Shaping a nanobody to a YhcG N-terminal domain-containing protein

A tryptophan on one of the target's helices is the landmark of this site, its broad ring surrounded by other aromatic and small nonpolar side chains. The target is a YhcG N-terminal domain-containing protein, possibly just one domain of it, and the binder is a nanobody. Every structure and binding outcome here is computed rather than measured.

The target sequence is: MASEILTKAYQELLDDLKNRIRNARVRAANSVNRELILLYWQIGKTTLECQAEEGWGSKVIERLADDLRHEFSDMLGLSRANLFYMRVFAEAYPEEQIVQQLAGQIPWWHNVVTIASLKDPKLREWYIRAYIENGGAGRCFPIA

The starting nanobody is: EVQLVESGGGLVQAGGSLRLSCVASGITIGDYLMAWYRQPPGNERDWVATIFEDNTAYADSVKGRFTVSRDNAKNTLYLQMNSLEPEDTATYYCWDERNRIWGQGTLVTVSS

Co-folded model of the target and the binder:
């Protein structure tokens, strides 16, 4: 039978390595998510500016989505629906800092549901912070 | 004109199943955010489930029993309701967030 000391030392090492791997994976996923949310915000910001200056309608935004998907066919998230919500998202959060610090920390679909369901900026911020603090347990409560 | 029409409601015994349908006309539902709500008798409208692209979310009271899905070829949103309880008795509504449009509702009654 293996020594109890060796078995205990091995188990402690294993537990430590498991925790380090989990933490590193979480940090990497959060970084990828933040960059994706920032990209979506930038696309939305640009389309808002074009809408105001050039009079872009919904058909032009839909064509843009189709053209982007054609060019970046291996990239998810360039659907017509997503580009629509990228514009809504940039309208909801005109300051990049809020995206960097808050909205970039939660998944895209949670951001969409939050801005769609809540109009009050303080409630939106509260839900984002609650999601972050609870490790992804946030819910949406649209007003009827 | 954009319309959402729910169907599939009815009377069912506790433990039973129903599938609700919401057929959209005047729009293509696509991957846009859609949701199911319910209004129990004498109460306010409560959120049930949301779908956006391939992502779904559920109220705690229905998680594991209800499944929201859609069929874009039929322009239809579904709610599969299993293990129904008397507390699930309500009028169920389809919600299209983009157009801010409610359906007419379909009544579900779960008898004990």
């Amino acid at each position: 039978m293996a020594s109890e000391i060796l078995t205990k030392a091995y188990q402690e090492l294993l537990d430590d390595l498991k925790n380090r791997i989990r933490n590193a994976r979480v940090r990497a996923a959060n970084s990828v998510n933040r960059e994706l949310i920032l990209l979506y915000w930038q696309i939305g910001k640009t389309t808002l500016e074009c809408q105001a200056e050039e009079g872009w309608g919904s058909k032009v935004i839909e064509r843009l989505a189709d053209d982007l998907r054609h060019e970046f066919s291996d990239m998810l998230g360039l659907s017509r629906a997503n580009l629509f919500y990228m514009r809504v998202f940039a309208e909801a959060y005109p300051e990049e800092q809020i995206v960097q610090q808050l909205a970039g920390q939660i998944p895209w679909w949670h951001n969409v549901v939050t801005i769609a369901s809540l109009k009050d900026p303080k409630l939106r911020e509260w839900y984002i912070r609650a999601y972050i603090e609870n490790g992804g347990a946030g819910r949406c409560f649209p007003i009827a | 004109e954009v319309q959402l029409v729910e169907s599939g409601g009815g009377l069912v015994q506790a433990g039973g199943s129903l599938r609700l349908s919401c057929v959209a006309s005047g729009i293509t539902i696509g991957d846009y955010l859609m949701a199911w709500y319910r209004q129990p008798p004498g109460n306010e409208r409560d959120w049930v489930a949301t779908i956006f692209e391939d992502n779904t979310a559920y109220a705690d009271s229905v998680k594991g029993r209800f499944t929201v899905s859609r069929d874009n070829a039929k322009n239809t949103l579904y709610l599969q309701m299993n293990s129904l309880e008397p507390e699930d008795t309500a009028t169920y509504y389809c919600w299209d967030e983009r157009n801010r449009i409610w359906g007419q509702g379909t009544l579900v009654t779960v008898s004990s």

Numbering runs sequentially along each chain, not by an antibody scheme. The tryptophan is the target's Trp109, and the nanobody's binding loops are CDR1, CDR2 and CDR3. Each variant carries substitutions in the binder and is compared with the working design, the best one so far.

What is the expected outcome of Phe52Leu with Asn55Gln, both in CDR2? Binding is likely impaired, so the starting design stays. Phe52 lies against the target's Tyr85, Trp109 and Val112, whereas leucine loses Trp109. Asn55 also rests on that tryptophan, which the longer glutamine only grazes. The binder's Trp47 picks up the target's Cys140, but this apparently cannot offset the loosened hold on Trp109.

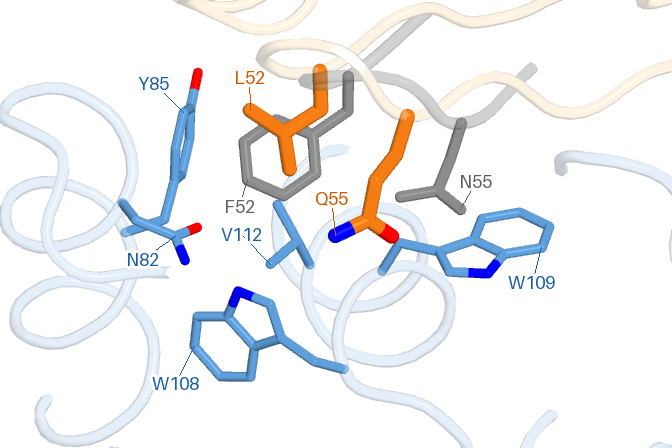
Phe52Leu and Asn55Gln near the target's Tyr85, Trp109 and Val112, with old side chains gray, new ones orange and target residues blue. In every panel, a dashed line is a polar contact in that particular model; only those that persist from model to model count as bonds in the text.

How does a variant with Thr50Phe in CDR2 and Arg98His in CDR3 bind? It is predicted to bind more tightly, and both substitutions are carried forward. Thr50 hardly reaches the target's Val113, while phenylalanine covers both Val113 and Trp109. His98 sits against the target's Phe84, as arginine did, and the binder's Glu53 loses a hydrogen bond to the target's Asn82. Filling nonpolar space at position 50 is a plausible explanation, though neither substitution is tested alone.

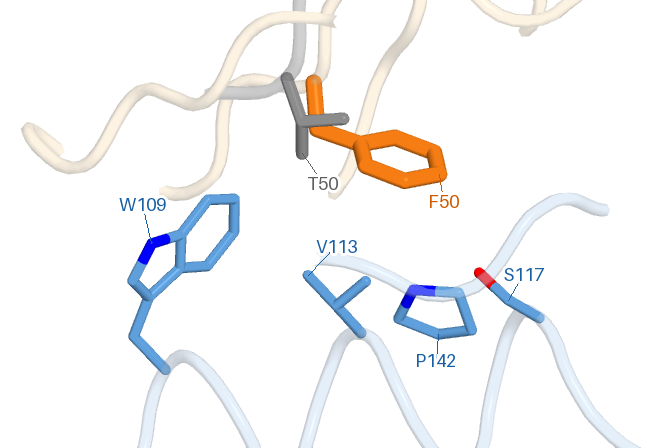
Thr50Phe beside the target's Trp109, Val113, Ser117 and Pro142.

How would you characterise Asn55Val in CDR2? Impaired binding is predicted, and asparagine stays. Both side chains lean on the target's Trp109, so the contacts do not explain the loss. Asparagine tolerates backbone shapes that branched valine does not, which might matter in this loop.

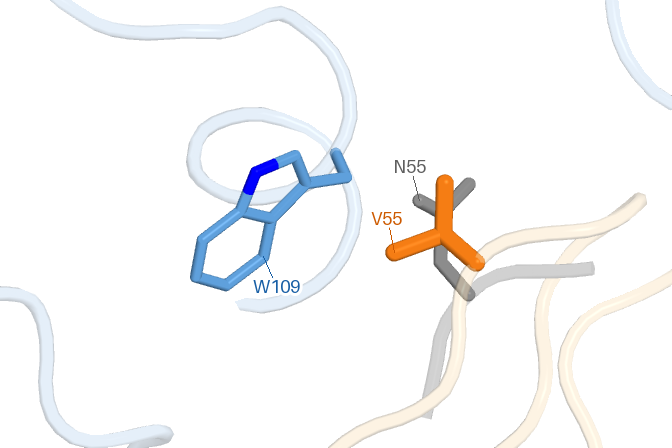
Asn55Val next to the target's Trp109.

Is the variant with Phe52Leu alone a stronger binder? No, it is predicted to be weaker, and it is dropped. This time leucine touches the same target residues as phenylalanine: Tyr85, Trp109 and Val112. The difference may lie in fit, with a short, forked side chain matching this surface less closely than a flat ring.

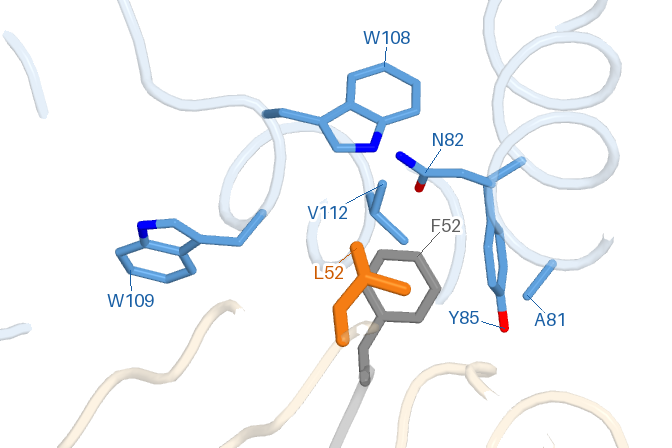
Phe52Leu among the target's Tyr85, Trp108, Trp109 and Val112.

What should we expect from Glu97Asp in CDR3? Binding is likely improved, and Asp97 joins the working design. Glutamate hydrogen-bonds to the target's Tyr85 and presses against both that residue and Ala116. Aspartate, one carbon shorter, keeps only the hydrogen bond. It may make that bond with less crowding or less flexibility to give up, a reminder that more contact is not always better.

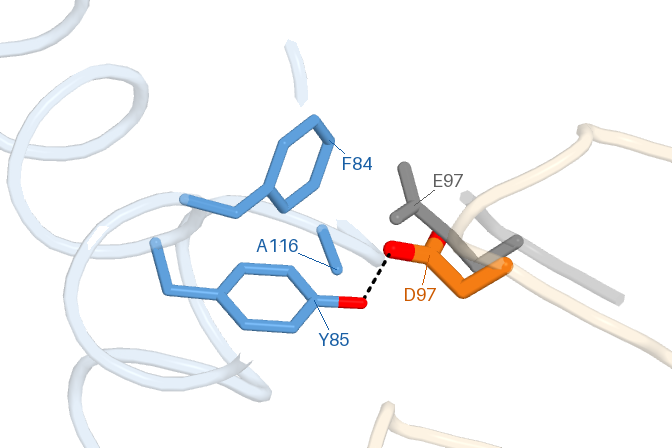
Glu97Asp near the target's Phe84, Tyr85 and Ala116.

How does the nanobody fare with Leu33Glu in CDR1 and Asp97Glu in CDR3? It is predicted to bind far more weakly, and both are discarded. Leu33 nestles against the target's Tyr85 and Val113, and both its backbone and Asp97 hydrogen-bond to Tyr85. The variant has no reliable pose from which to read new contacts. Since earlier designs accommodate Glu97, the likelier culprit is the charge placed on a nonpolar patch at position 33.

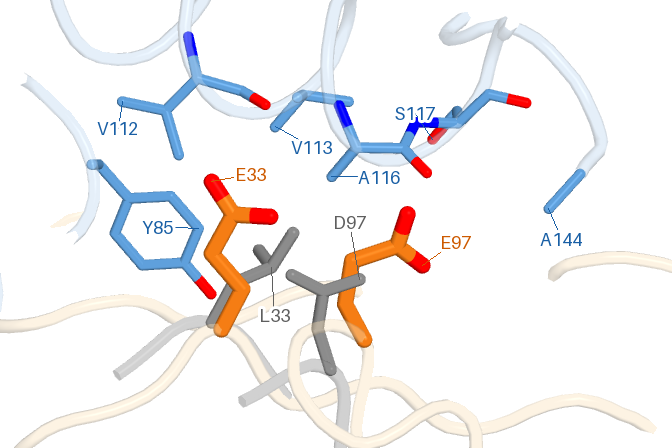
Leu33Glu and Asp97Glu laid onto the earlier design's pose, near the target's Tyr85, Val112, Val113 and Ala116.

What does Tyr58Phe in CDR2 do to binding? The prediction is essentially unchanged, so tyrosine stays. Neither ring makes lasting contact with the target, which probably explains why removing the hydroxyl matters so little.

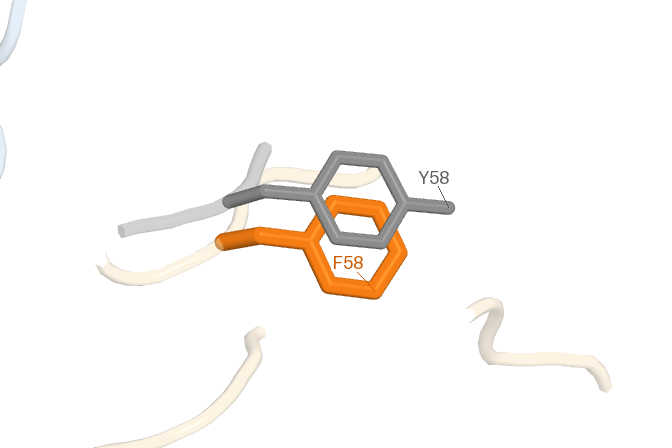
Tyr58Phe, with no target residue close enough to be drawn.

Do Asp31Ala in CDR1 and Arg100Ser in CDR3 make a stronger binder? No, the model makes it much weaker, and neither is kept. Asp31 only brushes the target's Ala81, and Arg100 sits near the target's Lys119, another positive charge. Removing that repulsion looks helpful, yet the variant cannot be placed with confidence. The contacts offer no explanation, although either residue might support the shape of its loop.

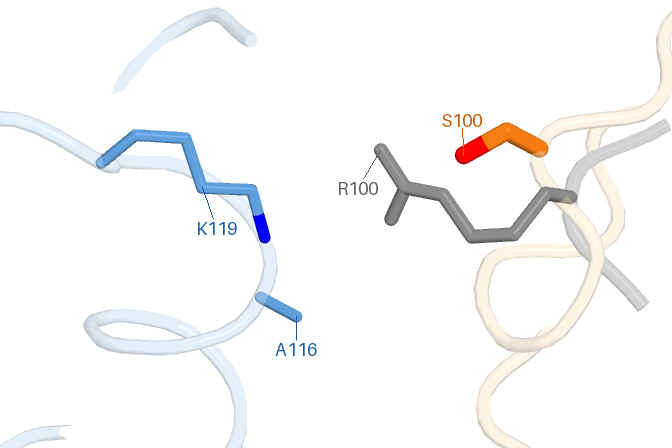
Arg100Ser laid onto the earlier design's pose, near the target's Ala116 and Lys119.

What is the expected outcome of Phe50Tyr with Phe52Met in CDR2? Binding is likely improved, and this variant becomes the working design. Phe50 has been touching the target's Val113 and Phe141. Tyrosine instead spans Trp109, Val113, Ala116 and Ser117, and adds a hydrogen bond to the backbone of Ala116. Met52 keeps the target's Trp109 and Val112 while trading Asn82 and Tyr85 for Ala81.

The effects reach CDR1. The binder's Tyr32 leaves the target's Tyr85 to lie against Arg80 and hydrogen-bond to Glu62, and the binder's Leu33 gains the target's Val112. A ring anchored by its hydroxyl and a pliable methionine may together let the nanobody settle more snugly, but the credit cannot be divided.

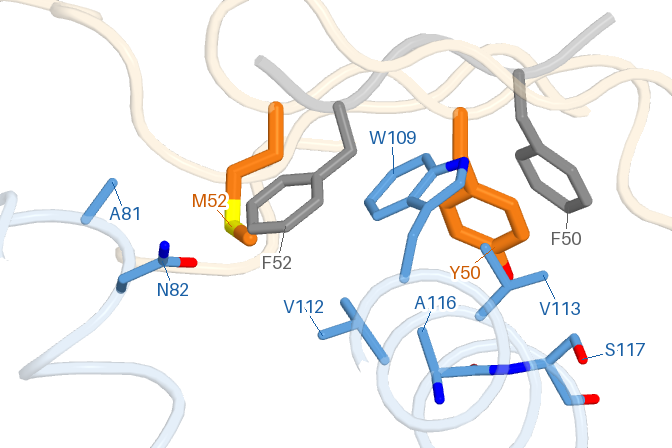
Phe50Tyr and Phe52Met near the target's Ala81, Trp109, Val112, Val113, Ala116 and Ser117.

How does a variant with Tyr58Glu in CDR2 and His98Asp in CDR3 bind? It is expected to bind far more weakly and is set aside. Tyr58 now skims the target's Phe141, and His98 rests on the target's Phe84. The variant yields no trustworthy pose. Arginine and histidine can both stack on an aromatic face, whereas a carboxylate is a poor partner for one, though losing the ring at position 58 may also contribute.

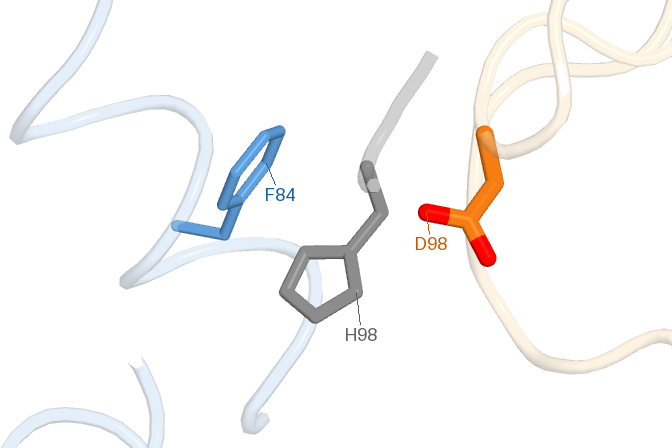
His98Asp beside the target's Phe84.

How would you characterise Tyr32Asn in CDR1 together with Ile51Asp in CDR2? Severely impaired binding is predicted, so the working design stands. Tyr32 bonds to the target's Glu62 while lying along Arg80 and Ala81, a reach that asparagine probably cannot match. Ile51 has only slight contact with the target's Trp109, but this position usually faces the nanobody's core, where a charge is disruptive. No dependable pose emerges, and either substitution could be responsible.

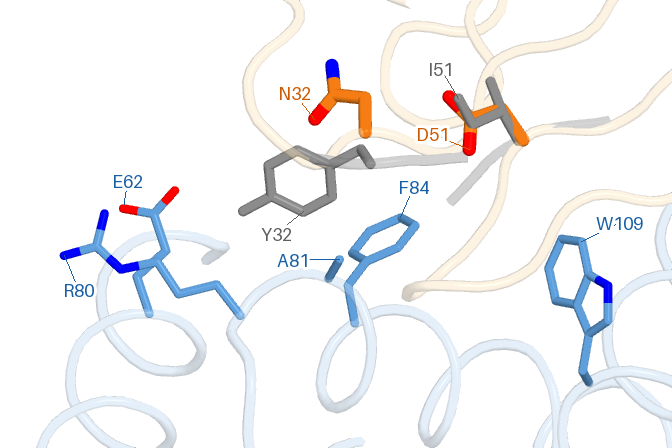
Tyr32Asn and Ile51Asp laid onto the earlier design's pose, near the target's Glu62, Arg80, Ala81 and Trp109.

Is the variant with Met52Trp and Tyr58Phe, both in CDR2, a stronger binder? No, it is predicted to be much weaker and is not retained. Tryptophan keeps the target's Trp109 and Val112, gives up Ala81, and adds Asn82, Tyr85 and Trp108. Phe58 loses tyrosine's faint contact with the target's Phe141.

Meanwhile the binder's Tyr32 leaves the target's Glu62 and Arg80 for Tyr85, and the binder's Leu33 loses the target's Trp109 while regaining its backbone bond to Tyr85. Because Tyr58Phe made little difference earlier, the bulky tryptophan probably does the harm by displacing CDR1.

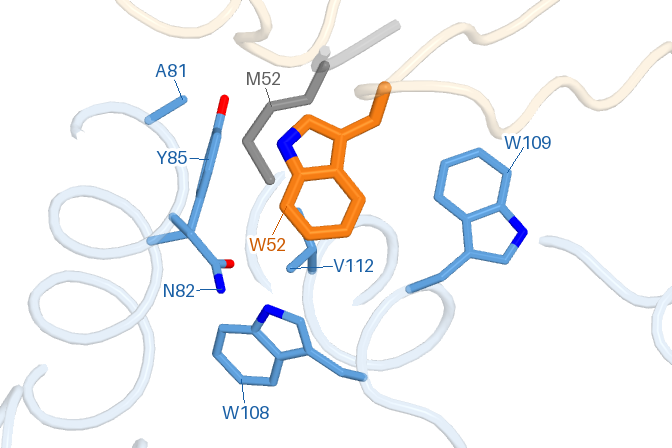
Met52Trp among the target's Asn82, Tyr85, Trp108, Trp109 and Val112.

What should we expect from Tyr50Lys in CDR2? Binding is likely impaired, and tyrosine stays. Lysine still touches the target's Trp109 and hydrogen-bonds to Ser117, but loses Val113 and Ala116, including the backbone bond. The binder's Trp47 shifts from the target's Ser117 and Phe141 to Ala144, Leu33 loses the target's Val112, and Met52 gains the target's Tyr85. A slender, charged chain seems unable to fill the space as a ring does.

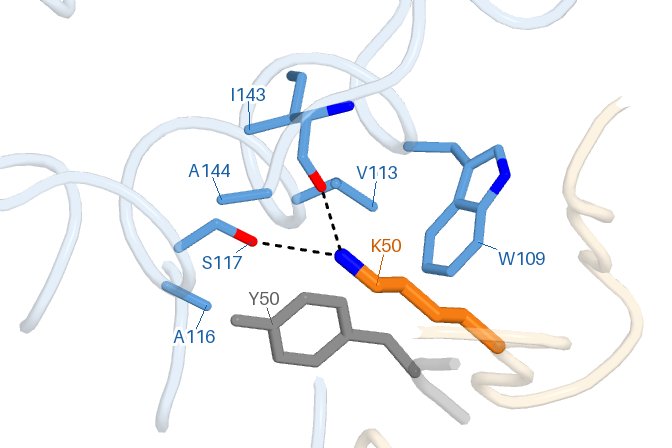
Tyr50Lys near the target's Trp109, Val113, Ala116 and Ser117.

How does the nanobody bind with Tyr32Arg in CDR1 and Glu53Asn in CDR2? It is predicted to bind far more weakly, and both are rejected. The substitutions replace the hydrogen-bond partners of the target's Glu62 and Ser79, respectively, and leave no convincing pose. Arginine could in principle pair with Glu62, but it would also approach the target's positive Arg80, while asparagine may be too short to reach Ser79.

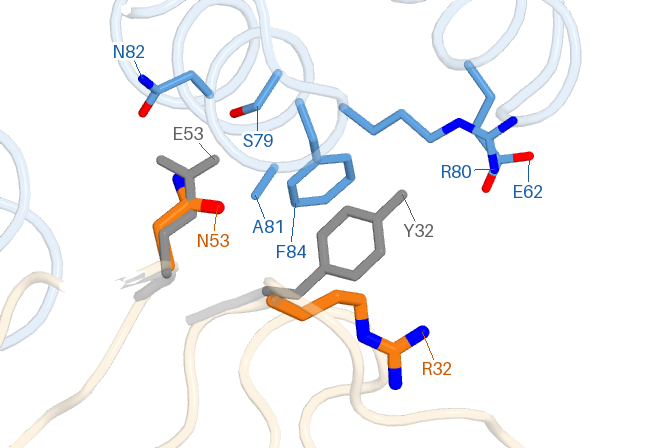
Tyr32Arg and Glu53Asn laid onto the earlier design's pose, near the target's Glu62, Ser79, Arg80 and Ala81.

What do Tyr50Thr in CDR2 and Asp97Thr in CDR3 do to binding? A large loss is predicted, so neither is adopted. The model finds no credible pose. Threonine at position 50 is probably too small to span the target's surface from Trp109 to Ser117. Yet the starting design docks with Thr50, so the other substitution may matter too, even though Asp97 now has only marginal contact with the target's Tyr85.

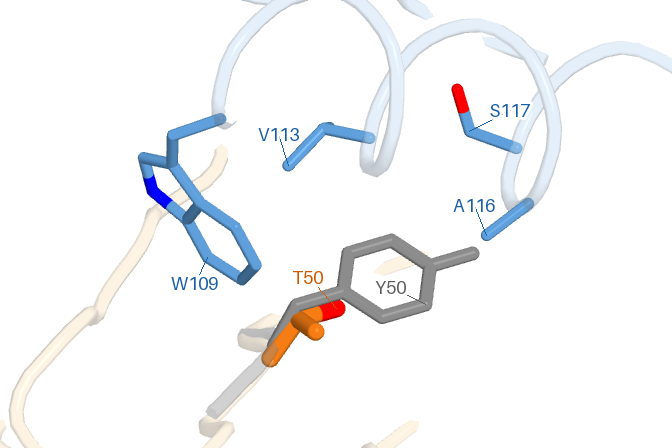
Tyr50Thr laid onto the earlier design's pose, near the target's Trp109, Val113, Ala116 and Ser117.

The best design overall carries Thr50Tyr, Phe52Met, Glu97Asp and Arg98His. It is predicted to bind far better than the starting nanobody, with a confidently modelled interface.

Its sequence is: EVQLVESGGGLVQAGGSLRLSCVASGITIGDYLMAWYRQPPGNERDWVAYIMEDNTAYADSVKGRFTVSRDNAKNTLYLQMNSLEPEDTATYYCWDDHNRIWGQGTLVTVSS

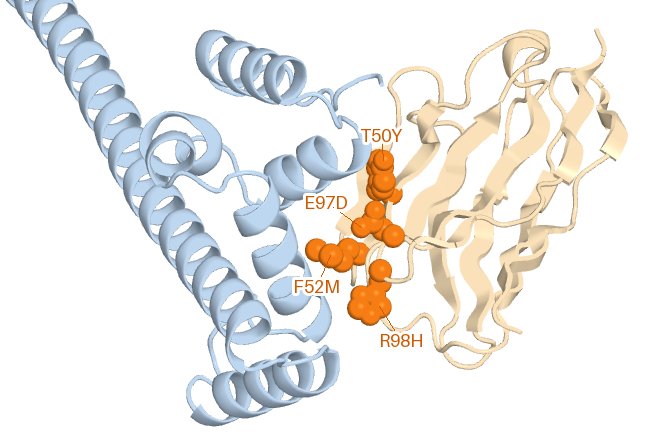
The whole final complex, with the target pale blue, the binder pale orange and the side chains that differ from the start as orange spheres.

For this target, the predictions favor close, uncharged packing around Trp109, Val112 and Val113. The binder supplies it through Leu33, Tyr50, Met52, Asn55 and Ala57, with a backbone hydrogen bond from Thr56. Position 50 does best with a ring that can also bond to the backbone of the target's Ala116. Alongside it, position 52 suits flexible methionine, and position 55 prefers asparagine to valine.

Around that centre, the predictions favor keeping the binder's Tyr32 for the target's Glu62 and Arg80, Glu53 for the target's Ser79, a stacking side chain at 98 for the target's Phe84, and a short acid at 97. The framework contributes too, with Asp46 and Trp47 holding the target's loop from Phe141 to Ala144. The things to avoid appear to be leucine or oversized tryptophan at 52, lysine at 50, and acids at 33, 51 or 98, remembering that the evidence against tryptophan and those acids comes only from paired substitutions.